# Nanobody mutations against a Bacteroidota HTH cro/C1-type domain-containing protein

Target sequence: MVTIGQTLQKLRESNGVSGSSIAKAAGLSTATYYNVERGYKEASFIVIFRICRFYEISLHEFADIVTPAELERPELTSIRFMEKRKAKLLRLLQEGTSSEGGTP

Starting nanobody (VHH) sequence: QVQLQESGGGLVQAGGSLRLSCAASAAILIFLRVGWYRQAPGKERAAAAAAWGGRTRYAADSVKGRFTISRDNAKNTVYLQMNSLKPEDTAVYYCAARGFVSRDYDYWGQGTQVTVSS

The site on this helix-turn-helix protein has a largely hydrophobic patch (Leu11, Tyr55, Ile57, Ile65), bordered by Lys10, Ser14 and Asn15 on one helix and by His60, Glu61 and Asp64 on another. The starting binder places Phe31 of CDR1 and Phe100 of CDR3 on the patch, while CDR2 faces the acidic residues. It also touches the target's C-terminal tail.

Both chains are numbered sequentially, without an antibody numbering scheme. All mutations are in the binder, and each round is compared with the current lead, initially the starting design. The structures and binding effects described here may be plausible, but all are computed and none is measured.

## Round 1: Arg55Tyr

Arg55Tyr, in CDR2, ranks about level with the current lead and is not kept. The arginine hydrogen-bonds to target His60 and forms a salt bridge with Asp64. Tyrosine makes no lasting contact, the pose shifts, and binder Trp52 stops resting against target Glu61. The salt bridge therefore seems dispensable in this design.

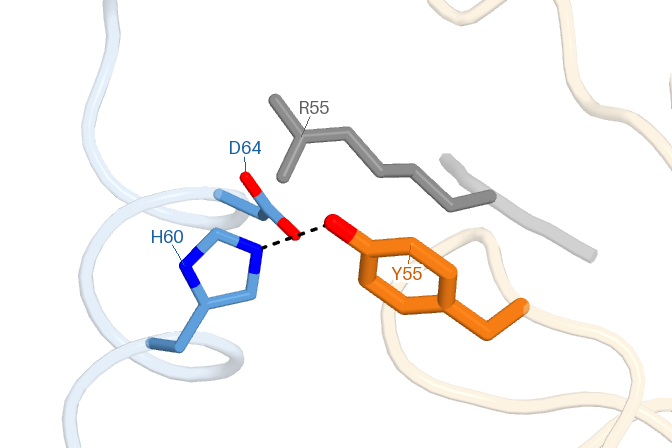
Arg55Tyr beside target His60 and Asp64, with the old side chain in gray, the new one in orange and target residues in blue. These views use one predicted model apiece and draw its polar contacts as dashes; the discussion ignores those that don't recur across predictions.

## Round 2: Leu29Ser

Leu29Ser, in CDR1, is computed to be unfavorable. The leucine has no persistent contact with the target, yet the serine variant cannot be placed reliably. Contacts do not explain this, though leucine may help shape the loop.

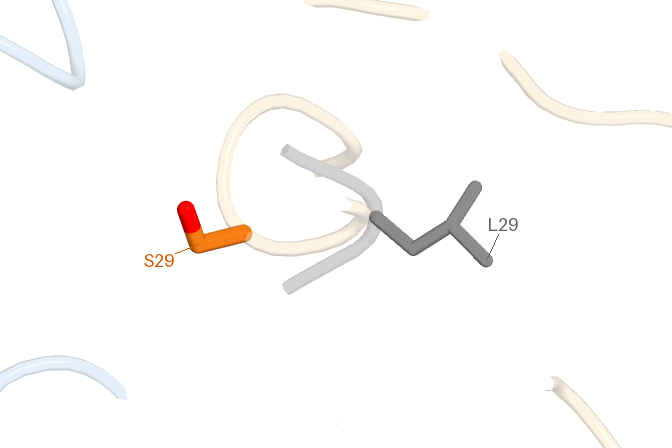
Leu29Ser laid onto the earlier pose, with no target residue near enough to draw.

## Round 3: Gly53Ser

The CDR2 mutation Gly53Ser leaves the ranking essentially unchanged and is not adopted. Glycine only grazes target Asp64, whereas serine lies against Glu61 and Asp64 and hydrogen-bonds to the Glu61 backbone. The new bond may merely replace one made with water.

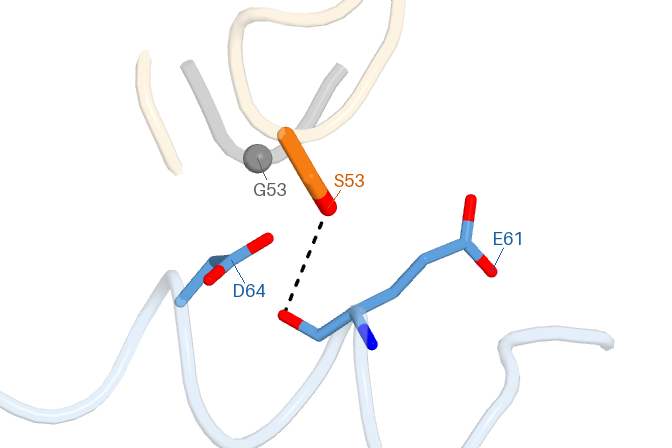
Gly53Ser with target Glu61 and Asp64.

## Round 4: Leu32Phe

Leu32Phe, in CDR1, is inferior by the score. Leucine just brushes target Ser14, and with phenylalanine the model finds no dependable binding position. A large nonpolar ring may fit poorly at this polar edge.

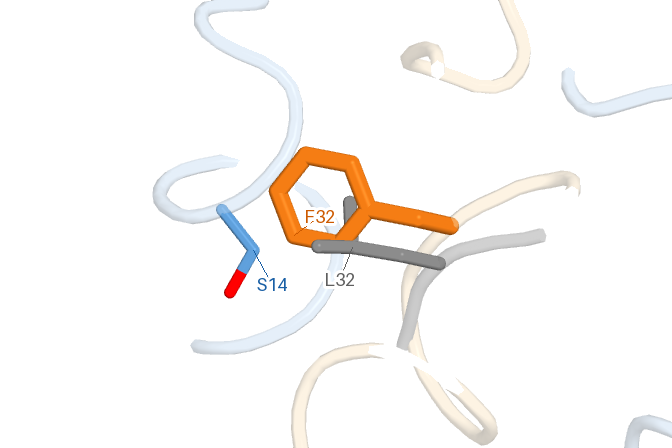
Leu32Phe near target Ser14.

## Round 5: Arg55His and Val101Trp

Together, Arg55His in CDR2 and Val101Trp in CDR3 rank worse. In the current lead, the arginine engages target His60 and Asp64, and the valine sits against target Tyr55. The variant's placement is uncertain. Tryptophan could crowd the valine's space, but the two effects cannot be separated.

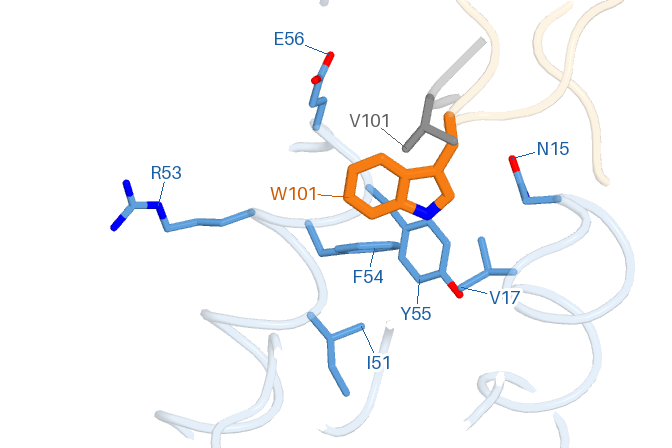
Val101Trp laid onto the earlier pose, near target residues including Val17, Phe54 and Tyr55.

## Round 6: Arg55Lys and Phe100Gly

Pairing Arg55Lys with Phe100Gly is computed to be unfavorable, and no reliable complex emerges. Lysine keeps the positive charge, but glycine removes a ring that covers target Leu11, Tyr55, Ile57 and Ile65. Losing that hydrophobic surface is the likelier cause, although neither mutation is tested alone.

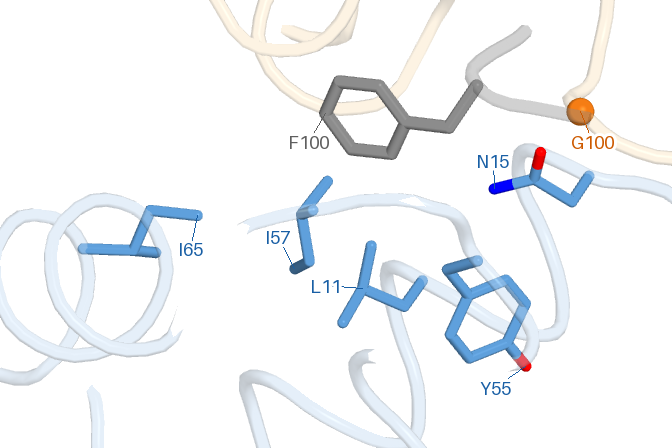
Phe100Gly with target Leu11, Asn15, Tyr55, Ile57 and Ile65.

## Round 7: Gly99Arg

Gly99Arg, in CDR3, ranks better, and the variant becomes the current lead. Glycine makes only glancing contact with target Asn15. Arginine lies against it, and binder Phe100 now does too, in addition to its existing backbone hydrogen bond. No salt bridge appears, so the benefit plausibly comes from closer packing around Asn15 or a less flexible loop.

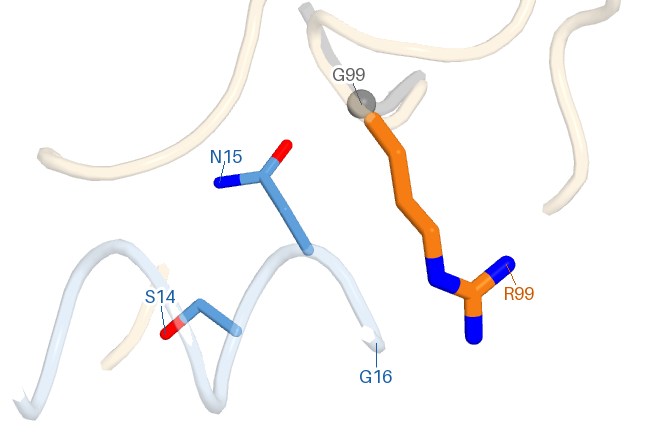
Gly99Arg with target Ser14, Asn15 and Gly16.

## Round 8: Leu32Ser

By the score, Leu32Ser is inferior to the current lead. Leucine's light contacts with target Ser14 and Asn15 disappear, although binder Val101 gains one with Asn15. Serine may be too small to fill this edge or support CDR1.

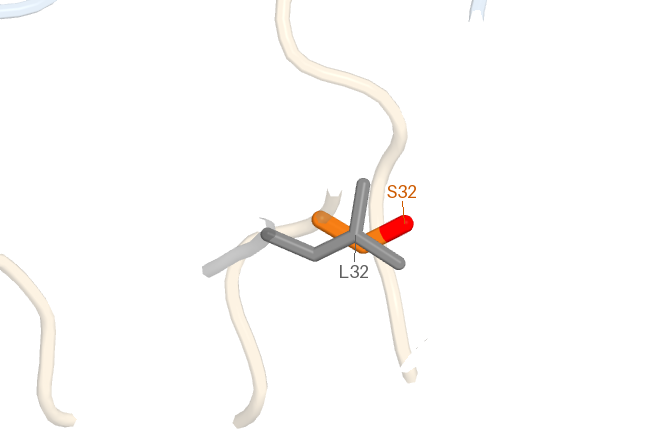
Leu32Ser with the old binder laid onto the new pose and no target residue near enough to draw.

## Round 9: Leu32His

Leu32His is computed to be roughly neutral, so leucine stays. Histidine settles against target Ser14 more fully than leucine does. Given the phenylalanine and serine results, this position appears to suit a medium-sized side chain, whether polar or not.

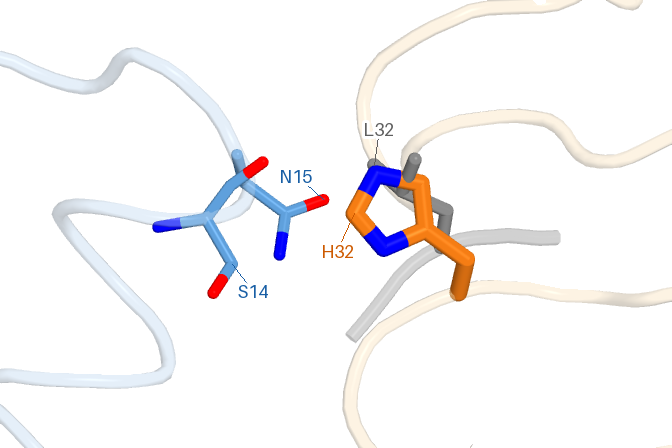
Leu32His with target Ser14 and Asn15.

## Round 10: Val101Tyr

Val101Tyr ranks far worse. In the current lead, the valine nestles among target Val17, Phe54 and Tyr55, and with tyrosine the binder has no well-defined placement. This hydrophobic niche probably holds a compact side chain but not a ring, which would also fit the tryptophan variant of round 5.

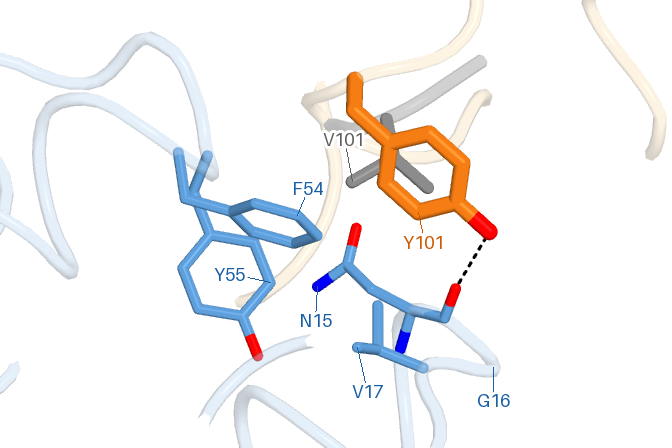
Val101Tyr with target Asn15, Gly16, Val17, Phe54 and Tyr55.

## Round 11: Phe31Tyr and Phe100Leu

The combination of Phe31Tyr and Phe100Leu is superior by the score, and both are carried forward. Tyr31 preserves the phenylalanine's contacts with target Lys10, Leu11, Ser14 and Ile65, and its backbone hydrogen bond to Asn15. Leu100 also keeps a backbone bond to Asn15 and stays against target Asn15, Tyr55 and Ile57, but no longer reaches Leu11 or Ile65.

Binder Trp52 gains contact with target Ile57, so the smaller leucine may let the loops share the patch more comfortably. Neither mutation can be credited individually.

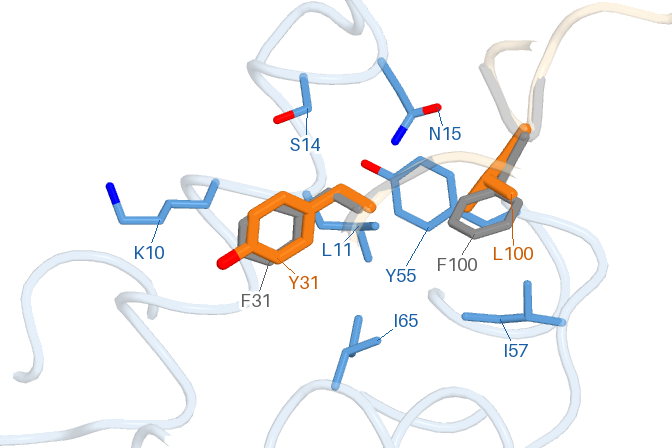
Phe31Tyr and Phe100Leu with target Lys10, Leu11, Ser14, Asn15, Tyr55, Ile57 and Ile65.

## Round 12: Tyr31Gln and Trp52Lys

Tyr31Gln with Trp52Lys is computed to be strongly unfavorable. Glutamine keeps target Lys10, Leu11 and the backbone bond to Asn15, and hydrogen-bonds to Ser14, but loses Ile65. Tryptophan covers target Ile57, Glu61 and Ile65, while lysine scarcely reaches Glu61.

Binder Arg55 and Arg57 also lose their salt bridges, to target Asp64 and Glu61 respectively. New contacts from binder Ile30 to Asp64 and from the Gly53 backbone to Glu61 do not compensate. Two polar replacements probably leave the hydrophobic patch poorly covered.

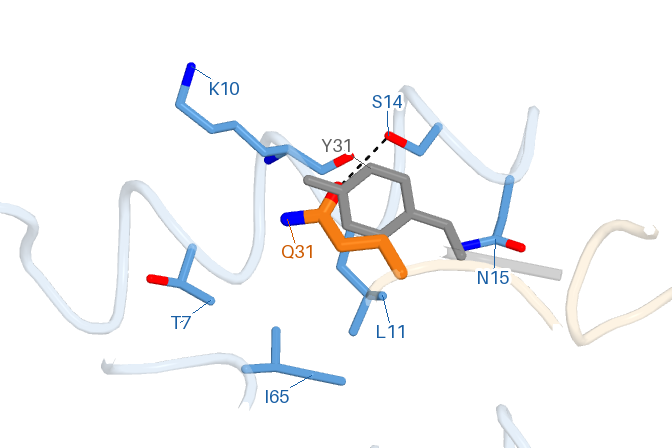
Tyr31Gln with target Thr7, Lys10, Leu11, Ser14, Asn15 and Ile65.

## Round 13: Tyr31Trp

Tyr31Trp ranks worse than the current lead. Tryptophan retains every contact of the tyrosine and adds target Thr7, so the contacts alone do not account for the result. The larger ring may be a more strained fit.

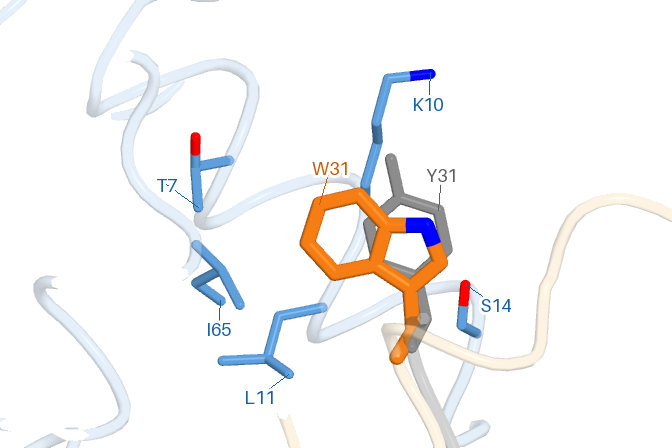
Tyr31Trp with the old binder laid onto the new pose, showing target Thr7, Lys10, Leu11, Ser14 and Ile65.

## Round 14: Leu100Asn and Arg103Phe

The CDR3 pair Leu100Asn and Arg103Phe is far inferior by the score, and the predicted pose is unreliable. Asparagine puts a polar amide where leucine meets target Tyr55 and Ile57, which is likely costly. Arg103 has no regular target contact, but an effect of its replacement on the loop cannot be excluded.

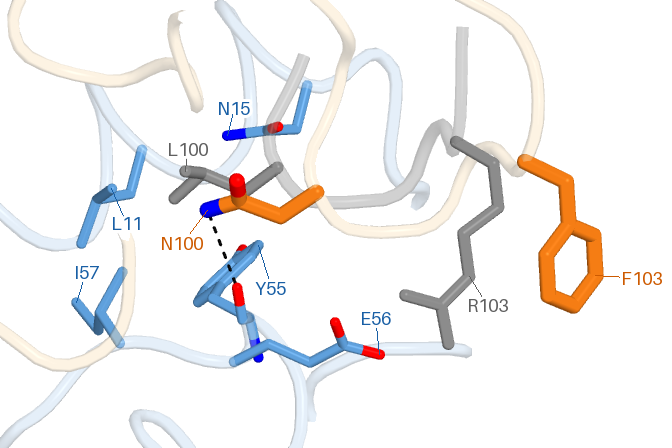
Leu100Asn and Arg103Phe with target Leu11, Asn15, Tyr55, Glu56 and Ile57.

## Round 15: Tyr31Leu

Tyr31Leu ranks much worse. Tyrosine spans target Lys10, Leu11, Ser14 and Ile65, whereas the leucine variant cannot be positioned with confidence. Hydrophobicity alone seems insufficient here. Taken with the tryptophan result, this suggests that a single flat ring has the right shape and reach.

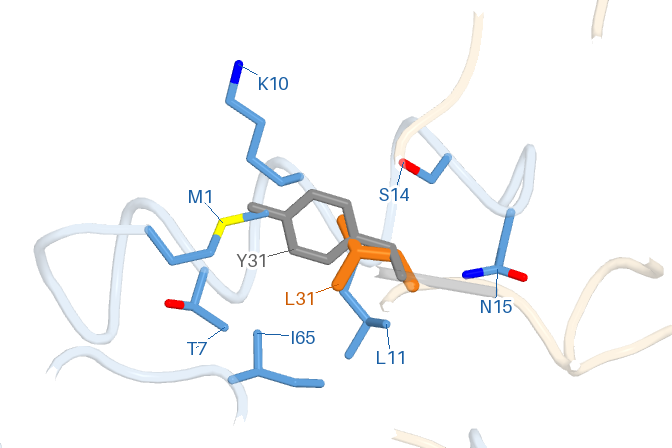
Tyr31Leu among target residues including Lys10, Leu11, Ser14, Asn15 and Ile65.

## Round 16: Arg99Gly

The reversion Arg99Gly is computed to be highly unfavorable. Contact with target Asn15 fades to a graze, and all three loops loosen: binder Ile30 loses target Ile65, Arg55 stops leaning on His60, and Val101 loses Val17. This agrees with round 7 and suggests that the arginine helps seat the whole binder.

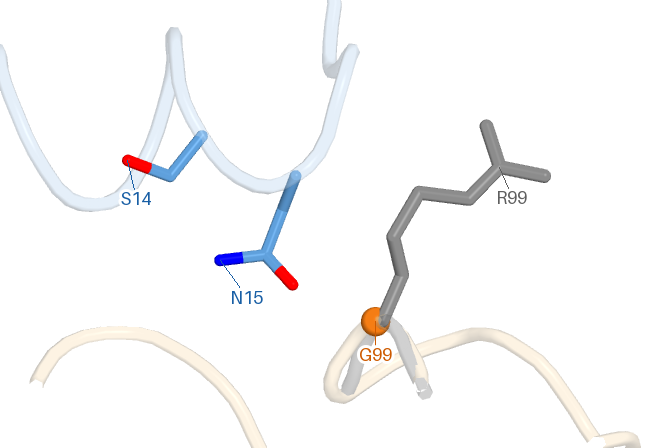
Arg99Gly with target Ser14 and Asn15.

## Round 17: Ile30Ala and Tyr31Asp

Combined, Ile30Ala and Tyr31Asp rank far worse, leaving no trustworthy pose. Both replaced residues lie against target Ile65. Alanine shortens one side chain, and aspartate replaces the ring with a charge next to target Leu11. Either could be harmful, and nearby target Lys10 evidently does not rescue the variant.

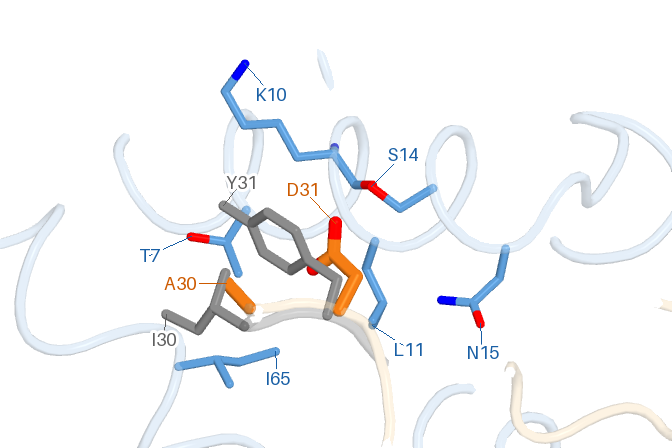
Ile30Ala and Tyr31Asp laid onto the earlier pose, with target Thr7, Lys10, Leu11, Ser14, Asn15 and Ile65.

## Round 18: Ile28Thr and Trp52Ile

Ile28Thr in CDR1 with Trp52Ile in CDR2 is computed to be favorable, and both are kept. Threonine gives up the isoleucine's contact with target Ser14. Ile52 stays against target Ile57 and Glu61 but no longer reaches Ile65. Binder Arg57 stops resting on Glu61, keeps its salt bridge to it, and gains a hydrogen bond to the target Glu56 backbone.

A compact hydrophobic residue at 52 may give that arginine room to reposition, but the contributions of the two mutations remain unresolved.

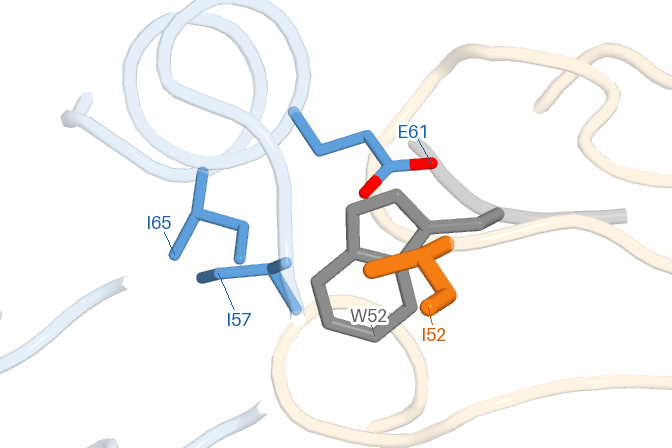
Trp52Ile with target Ile57, Glu61 and Ile65.

## Final design and the target's preferences

The best design overall carries Ile28Thr, Phe31Tyr, Trp52Ile, Gly99Arg and Phe100Leu. It ranks far better than the start, and its interface is predicted with confidence.

Final sequence: QVQLQESGGGLVQAGGSLRLSCAASAATLIYLRVGWYRQAPGKERAAAAAAIGGRTRYAADSVKGRFTISRDNAKNTVYLQMNSLKPEDTAVYYCAARRLVSRDYDYWGQGTQVTVSS

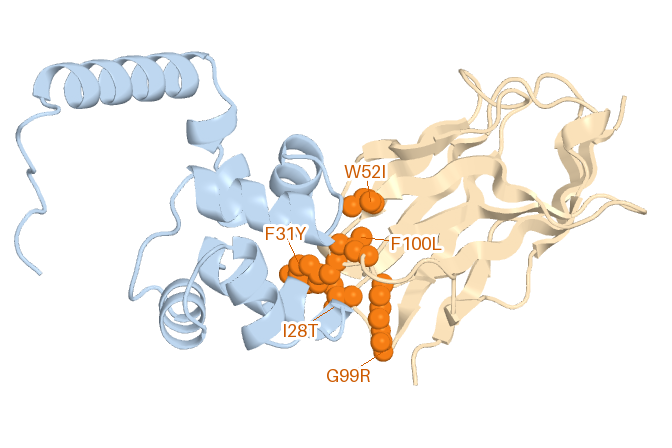
The final complex, with the target in pale blue, the binder in pale orange and side chains that differ from the start as orange spheres.

The predictions favor well-fitted hydrophobic cover of the patch. Binder position 31 does best with a single aromatic ring over target Lys10, Leu11, Ser14 and Ile65, with Ile30 alongside. Val101 suits the niche formed by target Val17, Phe54 and Tyr55. Leu100 and Ile52 provide compact contacts with target Ile57, although each is supported only as part of a pair.

Target Asn15 appears to be the polar anchor, hydrogen-bonded to the binder backbone at 31 and 100 and covered by Arg99. At the edges, the predictions favor a medium-sized residue at 32 and keeping Leu29. Binder Arg55 and Arg57 complement target Asp64 and Glu61, though Arg55 is replaceable by tyrosine in the starting design.

The predictions disfavor glycine at 99, a bulky ring at 101, leucine or tryptophan at 31, and phenylalanine or serine at 32. Paired mutations also argue against glycine or polar replacements over the patch. Throughout, the fit of a side chain appears to matter more than how many residues it touches.